Fitting a minibinder to a DsbC/G N-terminal domain

How does a small protein hold on to a surface where greasy side chains lie among exposed backbone groups? Covering the grease is favorable, but any polar group covered with it loses its water and needs another partner. Such is the problem at this site on our target, a bacterial disulphide bond isomerase DsbC/G N-terminal domain-containing protein.

The target sequence: MTKKYLAMLVFVLLAGCSSAPSKEQVKESMKKLIPVDFQVVDVRAVSQVPGLVEVVIKAGNQPMVIYMDKKAKYVLSGSLMEVDTKKNLTRETVTKYQTK

The starting minibinder, 92 residues long: SEEEVAAQFSGETVRIAAEMMRLHQRAVDQGDEEALRQIAEIIKSLTTKQAENVLEYFKSLVELAVKQQNPFKFVFFSTLGKGLQEELKRRQ

This is the structural model for those sequences.
Amino acid sequence: MTKKYLAMLVFVLLAGCSSAPSKEQVKESMKKLIPVDFQVVDVRAVSQVPGLVEVVIKAGNQPMVIYMDKKAKYVLSGSLMEVDTKKNLTRETVTKYQTK
Amino acid sequence: SEEEVAAQFSGETVRIAAEMMRLHQRAVDQGDEEALRQIAEIIKSLTTKQAENVLEYFKSLVELAVKQQNPFKFVFFSTLGKGLQEELKRRQ
């Protein structure tokens, strides 16, 4: 009994270590909220804030950052700032995806 | 600017959108579920042409919010536009 559950637990941890939903899950969820065409260009866990997922979308050539939970069930709009430095991490992400 | 976008639409379209935005702001700020129901009532009360015009207005505001890199306005106007889009799809 214990050996079987331990092997299953290790397998699940290795297979399910993703901290972020897939682009496809994000696209399907956000289609319920956004009435214009958009592309999901990146989805990544925010290592500084466990459970927070950063989503980069583009409408046309313009990037926009939205935050979601791991299951892409909730949306949070706003800026993520590091308190001590006042560094705007959201702005840094937007700049990274800004076309020239 | 939002004023420049509004200038491209009829006064009727802008007035309907303004009422929906006012109610949505109350829902966002205060968790006002009655405001959400009132928005749904407005959407259902619109003629198809009115709903199309208001939807195009909100889509333009969404695009402006993207250009301005304003995620709050992006979500705010998107939610209103989506409600109209879903009602128009239902009428088909």
């Amino acid at each position: 009994m214990t050996k079987k559950y331990l092997a299953m637990l290790v397998f699940v941890l290795l297979a399910g270590c993703s901290s972020a939903p897939s682009k496809e899950q994000v696209k399907e969820s956000m289609k319920k909220l956004i009435p214009v065409d958009f592309q999901v260009v990146d989805v990544r866990a925010v290592s500084q804030v466990p459970g927070l997922v950063e989503v980069v979308i583009k409408a046309g050539n313009q990037p926009m950052v939205i935050y979601m939970d791991k299951k892409a069930k909730y949306v949070l709009s706003g800026s993520l700032m590091e308190v001590d430095t006042k560094k705007n991490l959201t702005r840094e992400t937007v700049t990274k995806y800004q076309t020239k | 600017s939002e004023e420049e976008v509004a200038a491209q639409f009829s006064g009727e379209t802008v007035r309907i959108a303004a009422e929906m935005m006012r109610l949505h702001q109350r829902a966002v700020d205060q968790g006002d579920e009655e405001a959400l129901r009132q928005i749904a009532e407005i959407i259902k009360s619109l003629t198809t042409k009115q709903a199309e015009n208001v939807l195009e207005y909100f889509k333009s505001l969404v695009e402006l919010a993207v250009k301005q890199q304003n995620p709050f306005k992006f979500v705010f106007f998107s939610t209103l536009g989506k409600g109209l889009q879903e009602e128009l799809k239902r009428r088909q």

Every structure and binding outcome here is a prediction, with no affinity measurement behind it.

At the start, the binder's fourth helix rests Lys59 and Val62 on target Val36, and Val66 on target Ala59, Gln62 and Met64. Its Gln69 reaches out from a loop, and its fifth helix presents Pro71, Phe74, Val75, Lys82 and Gln85. Each round mutates the best design so far and is judged against it.

Round 1. Does F72L+Q85W weaken or strengthen the binder's association with the target?

Prediction: It weakens it greatly. Binder Phe72 only grazes target Ser77, whereas Gln85 lies against target Pro35 and hydrogen bonds to its backbone. The variant has no reliable placement. Losing the glutamine is the likelier cause, though the paired mutations cannot be separated here.

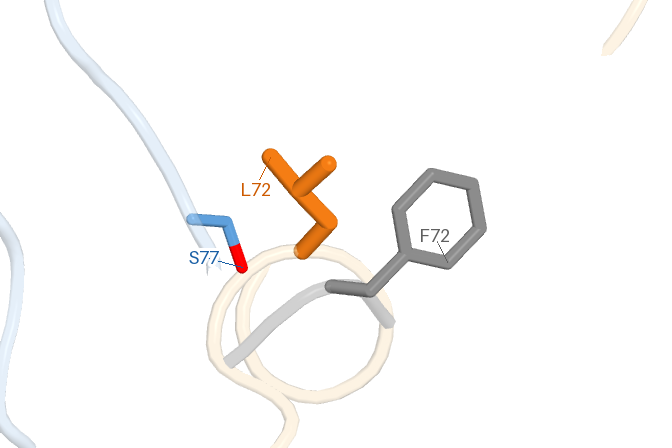
F72L beside target Ser77, with the old side chain in gray, the new one in orange and target residues in blue. The close-ups each come from a single predicted structure, whose polar contacts are dashed; a bond that most other predictions lack is treated as absent in the text.

Round 2. Would Q69M hurt the binder's grip on the target?

Prediction: Yes, severely. Binder Gln69 hydrogen bonds to target Arg91 and Gln98 and leans on Val94. Methionine has similar reach but no amide to make those bonds, which may be why no dependable bound arrangement emerges.

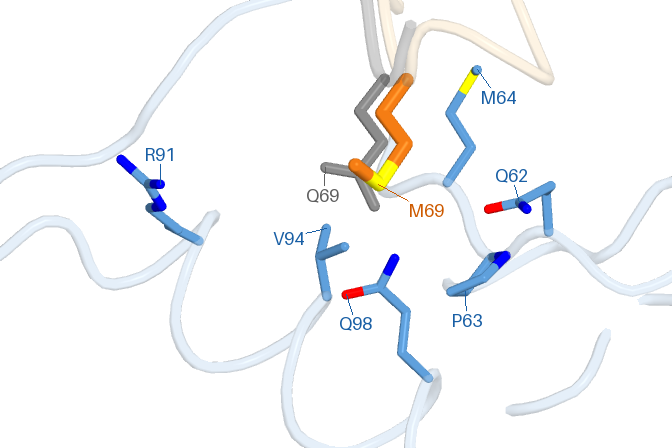
Q69M among target Met64, Arg91, Val94 and Gln98.

Round 3. Is the S60A variant worse at binding than the best design so far?

Prediction: No, they are comparable. Neither serine nor alanine at this spot on the fourth helix keeps in touch with the target, so the hydroxyl seems dispensable. The mutation is not kept.

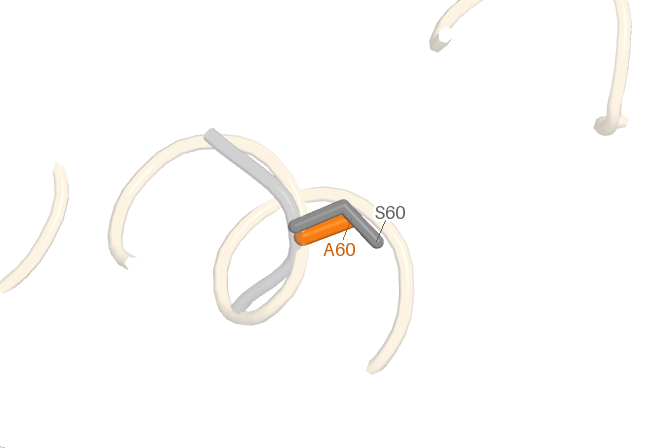
S60A, with no target residue near enough to draw.

Round 4. Is Q85F expected to increase affinity for the target?

Prediction: No, a large decrease is expected. Phenylalanine cannot replace the hydrogen bond from binder Gln85 to the backbone of target Pro35, and the binder's position becomes uncertain. Aromatic rings often sit well on proline, but here the polar bond appears to matter more.

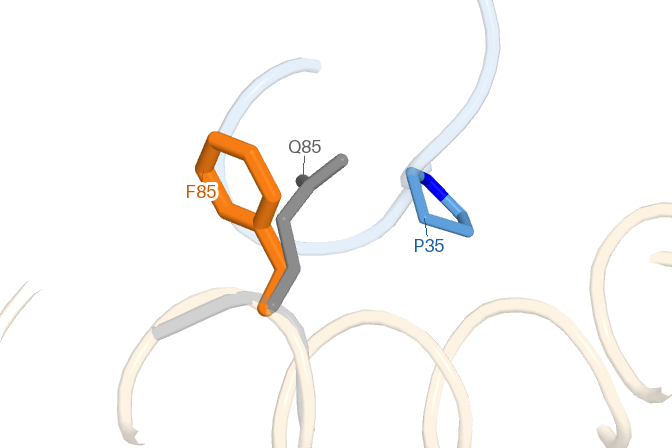
Q85F near target Pro35, with the variant laid onto the earlier design's pose.

Round 5. What does V66M+N70Q+F74Y do to binding?

Prediction: It weakens binding. Before the change, binder Val66 touches target Ala59, Gln62 and Met64, Asn70 brushes Met64, and Phe74 nestles among target Ile34, Ile57, Met64 and Ile66. Afterward, no placement is trustworthy. A hydroxyl in that oily patch could be costly, but any of the three mutations may contribute.

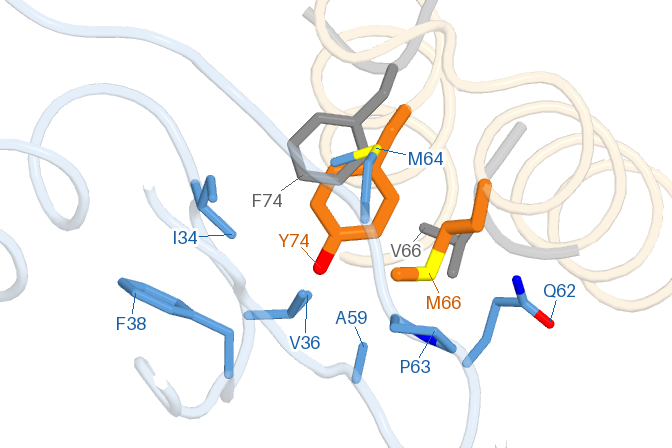
F74Y and V66M with target residues including Ile34, Ala59, Gln62 and Met64.

Round 6. Does Q69E+Q85I weaken or strengthen the association?

Prediction: It weakens it sharply, leaving no convincing complex. You might expect glutamate at binder position 69 to pair with target Arg91, already a partner of the glutamine. Isoleucine at 85, however, gives up the bond to the backbone of target Pro35, so any benefit from the charge could be hidden.

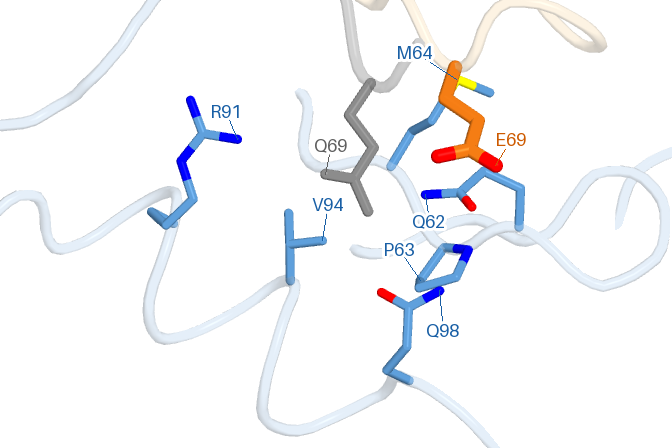
Q69E with target Gln62, Arg91, Val94 and Gln98.

Round 7. Would K59R+K82M+Q85M hurt the binder's grip?

Prediction: Yes, badly. Binder Lys59 rests on target Val36, while Lys82 and Gln85 hydrogen bond to the target backbone at Lys31 and Pro35, respectively. The methionines keep long chains but remove both donors, a plausible reason why the variant finds no settled position. The arginine's own effect is unknown.

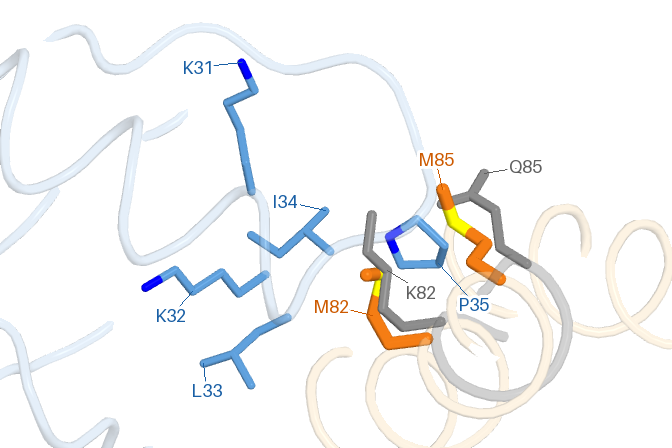
K82M and Q85M along target Lys31 through Pro35.

Round 8. Is V62K+N70I+S78W worse at binding than the best design so far?

Prediction: Yes, far worse, with no reliable pose. Binder Val62 sits on target Val36, Asn70 skims target Met64, and Ser78 just reaches target Leu33, Ile34 and Pro35. A charge against valine or a bulky indole in a narrow gap could each spoil the fit, though neither is tested alone.

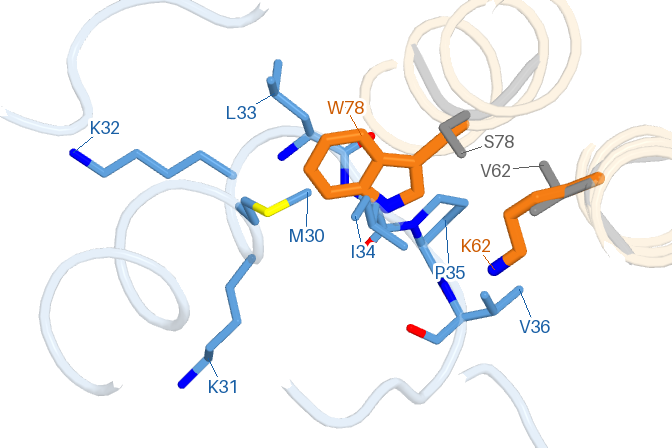
S78W and V62K near target Met30 through Val36, with the variant laid onto the earlier design's pose.

Round 9. Is K82D expected to increase affinity?

Prediction: No, a decrease is expected. Binder Lys82 bonds to the backbone of target Lys31 and stretches across Lys32, Leu33 and Pro35. Aspartate is short and cannot donate to a backbone carbonyl. The binder adopts a different pose, with Asp82 bonded to the backbone of target Gly60, apparently a poorer bargain.

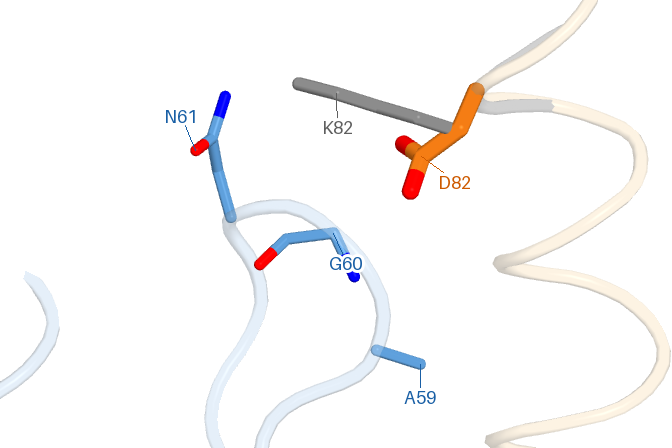
K82D near target Ala59, Gly60 and Asn61, with the old binder laid onto the variant's pose.

Round 10. What does S78T do to binding?

Prediction: It weakens binding greatly. Binder Ser78 makes only glancing contact with target Leu33, Ile34 and Pro35, yet with one added methyl group the binder cannot be placed with confidence. Such light contacts do not explain the loss. Perhaps a branched side chain crowds the gap or strains the helix.

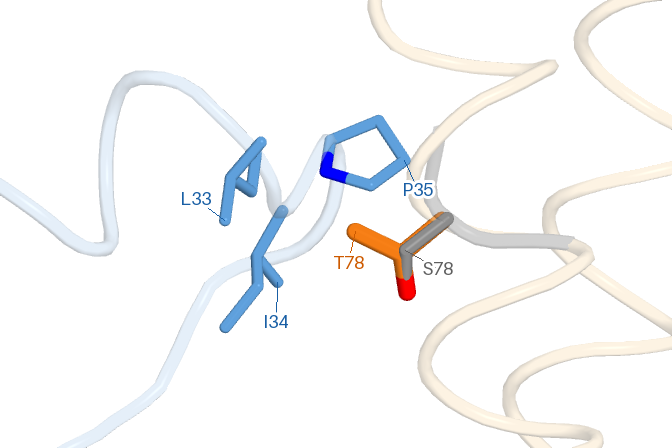
S78T facing target Leu33, Ile34 and Pro35, with the variant laid onto the earlier design's pose.

Round 11. Does K82E+Q85V weaken or strengthen the association?

Prediction: It weakens it. The bonds to the target backbone at Lys31 and Pro35 both disappear, and the binder sits differently. Its Glu82 hardly reaches target Ala59, Gly60 and Asn61, and Val85 has no lasting partner. The original pair probably helps set the binder's orientation. The starting sequence remains the best design so far.

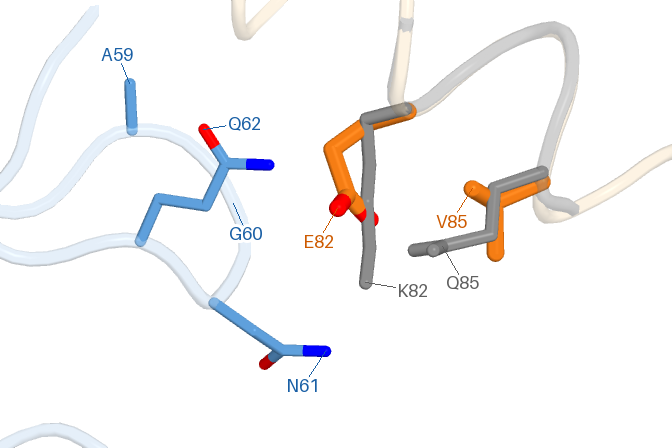
K82E and Q85V with target Ala59 through Gln62, the old binder laid onto the variant's pose.

Round 12. Would V66L+F72Y+S78A hurt the binder's grip?

Prediction: No, it would improve it. Binder Leu66 keeps valine's contacts with target Gln62 and Met64, though not Ala59, and binder Lys67 now meets Gln62 as well. Tyr72 and Ala78 touch the target as lightly as their predecessors. Leucine and alanine favor helices more than valine and serine do, which may help, but no single mutation can take the credit. All three are carried forward.

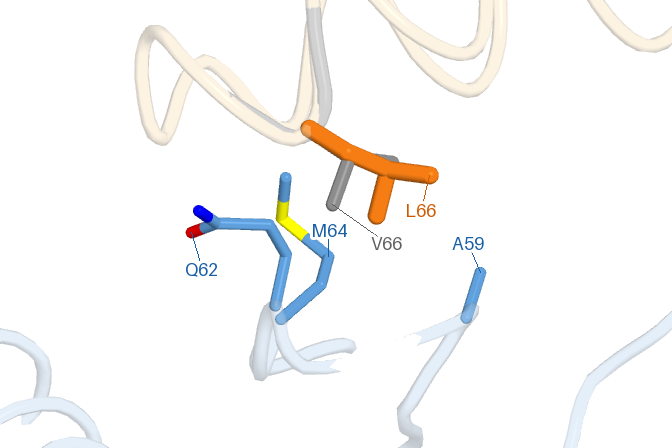
V66L beside target Ala59, Gln62 and Met64.

Round 13. Is the P71S variant worse at binding than the best design so far?

Prediction: No, it is better. Binder Pro71 lies on target Met64, whereas Ser71 settles against target Ser77 and hydrogen bonds to the backbone of Gly78. Proline has no donor to offer, and the new bond seems to outweigh the loss of binder Lys67's contact with target Gln62. The serine stays.

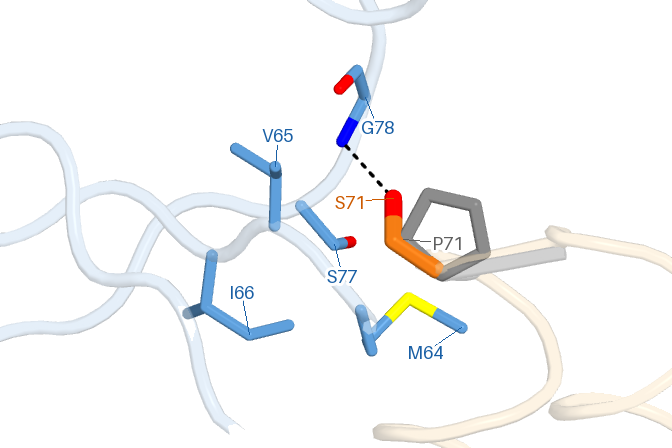
P71S with target Met64, Ser77 and Gly78.

Round 14. Is L66A+K82L expected to increase affinity?

Prediction: No, a steep decrease is expected, and the bound arrangement is unresolved. Binder Leu66 by now covers target Ala59, Gln62 and Met64, a span alanine is unlikely to match. Leucine at 82 cannot reproduce lysine's bond to the backbone of target Lys31. Either loss, or both, could be responsible.

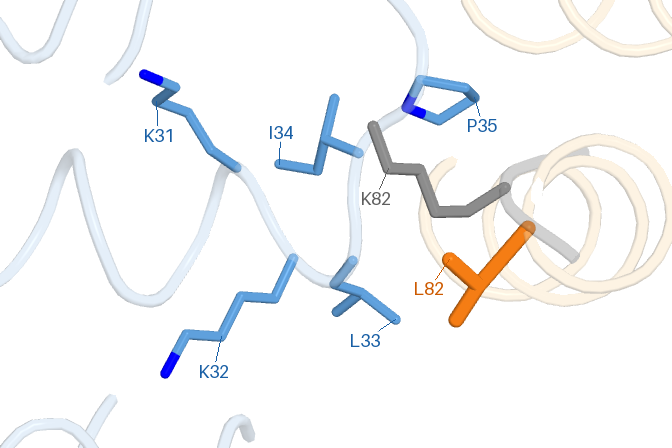
K82L alongside target Lys31 through Pro35.

Round 15. What does E63L+A78S do to binding?

Prediction: It strengthens binding. Binder Glu63 has no persistent target contact, but Leu63 reaches target Val36, and binder Val62 regains its contact there. Position 78 returns to serine and still only skims target Leu33, Ile34 and Pro35. Better nonpolar cover for Val36 is the natural reading, although the leucine is not tested alone. Both mutations are kept.

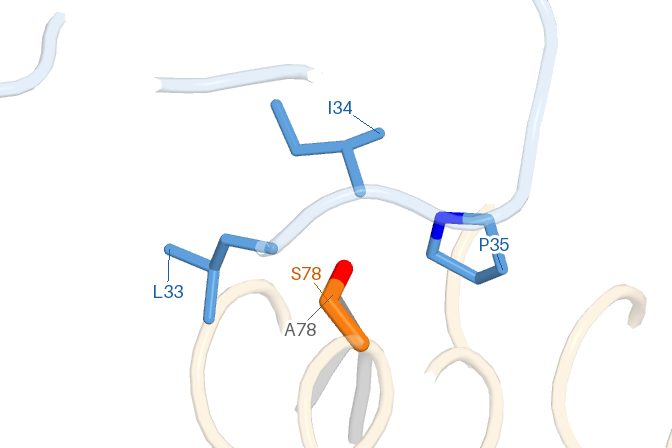
A78S opposite target Leu33, Ile34 and Pro35.

Round 16. Does F74Y weaken or strengthen the association?

Prediction: It weakens it greatly. Binder Tyr74 retains phenylalanine's contacts with target Ile34, Ile57 and Met64 and adds Ile66. Binder Ser78 closes onto target Ile34, while Leu63 loses target Val36. So large a penalty is not obvious from these contacts. Most likely the hydroxyl sheds its water and finds no partner among the hydrophobic side chains.

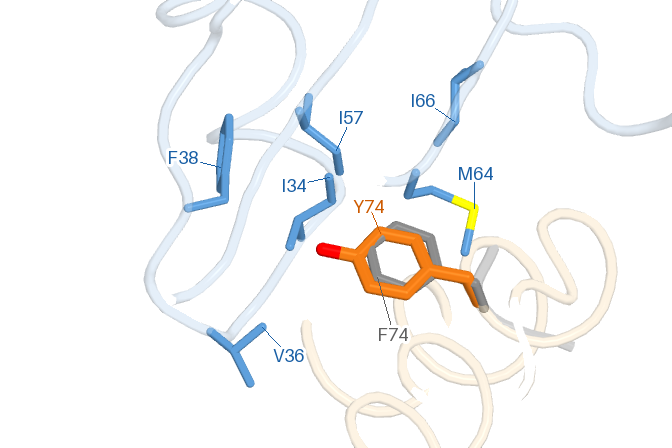
F74Y among target Ile34, Ile57, Met64 and Ile66.

Round 17. Would F74Q+Q85F hurt the binder's grip?

Prediction: Yes, severely, and no credible pose remains. The binder now offers an amide where its ring met target Ile34, Ile57 and Met64, and a ring where its amide bonded to the backbone of target Pro35. The composition is unchanged, but each group seems mismatched to its surroundings.

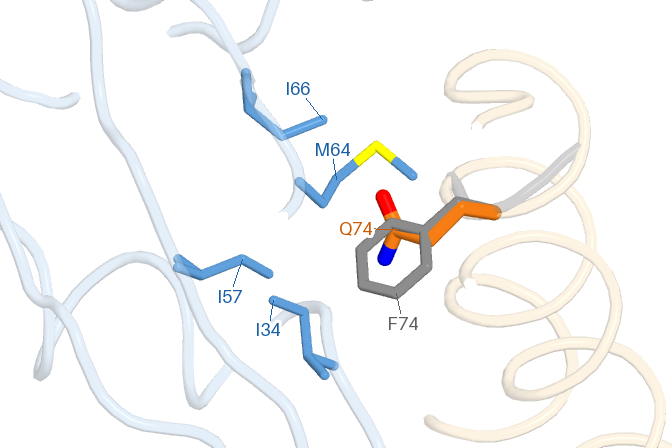
F74Q with target Ile34, Ile57, Met64 and Ile66, the variant laid onto the earlier design's pose.

The best design overall comes from round 15. It differs from the start by E63L+V66L+P71S+F72Y and is predicted to bind far better, with a confidently modelled interface.

Its sequence: SEEEVAAQFSGETVRIAAEMMRLHQRAVDQGDEEALRQIAEIIKSLTTKQAENVLEYFKSLVLLALKQQNSYKFVFFSTLGKGLQEELKRRQ

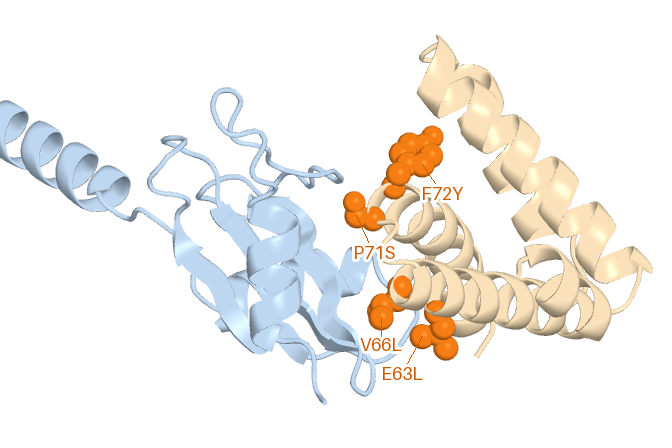
The whole final complex, with the target pale blue, the binder pale orange and side chains that differ from the start as orange spheres.

What, then, does this target want? The predictions favor a nonpolar center, with binder Phe74 against target Ile34, Ile57 and Met64, and binder Leu66 across target Ala59, Gln62 and Met64. Beside it, binder Lys59, Val62 and Leu63 gather around target Val36.

Around that center they favor hydrogen bonds to the target backbone, from binder Ser71 to Gly78, Lys82 to Lys31, and Gln85 to Pro35. Glutamine is also preferred at binder position 69, although in the final model it rests on target Val94 without its initial hydrogen bonds. Binder position 78 does best small and unbranched, as serine or alanine.

The predictions argue against a polar group at binder position 74, extra bulk at 78, an acid at 82, and hydrophobic replacements at 69, 82 or 85.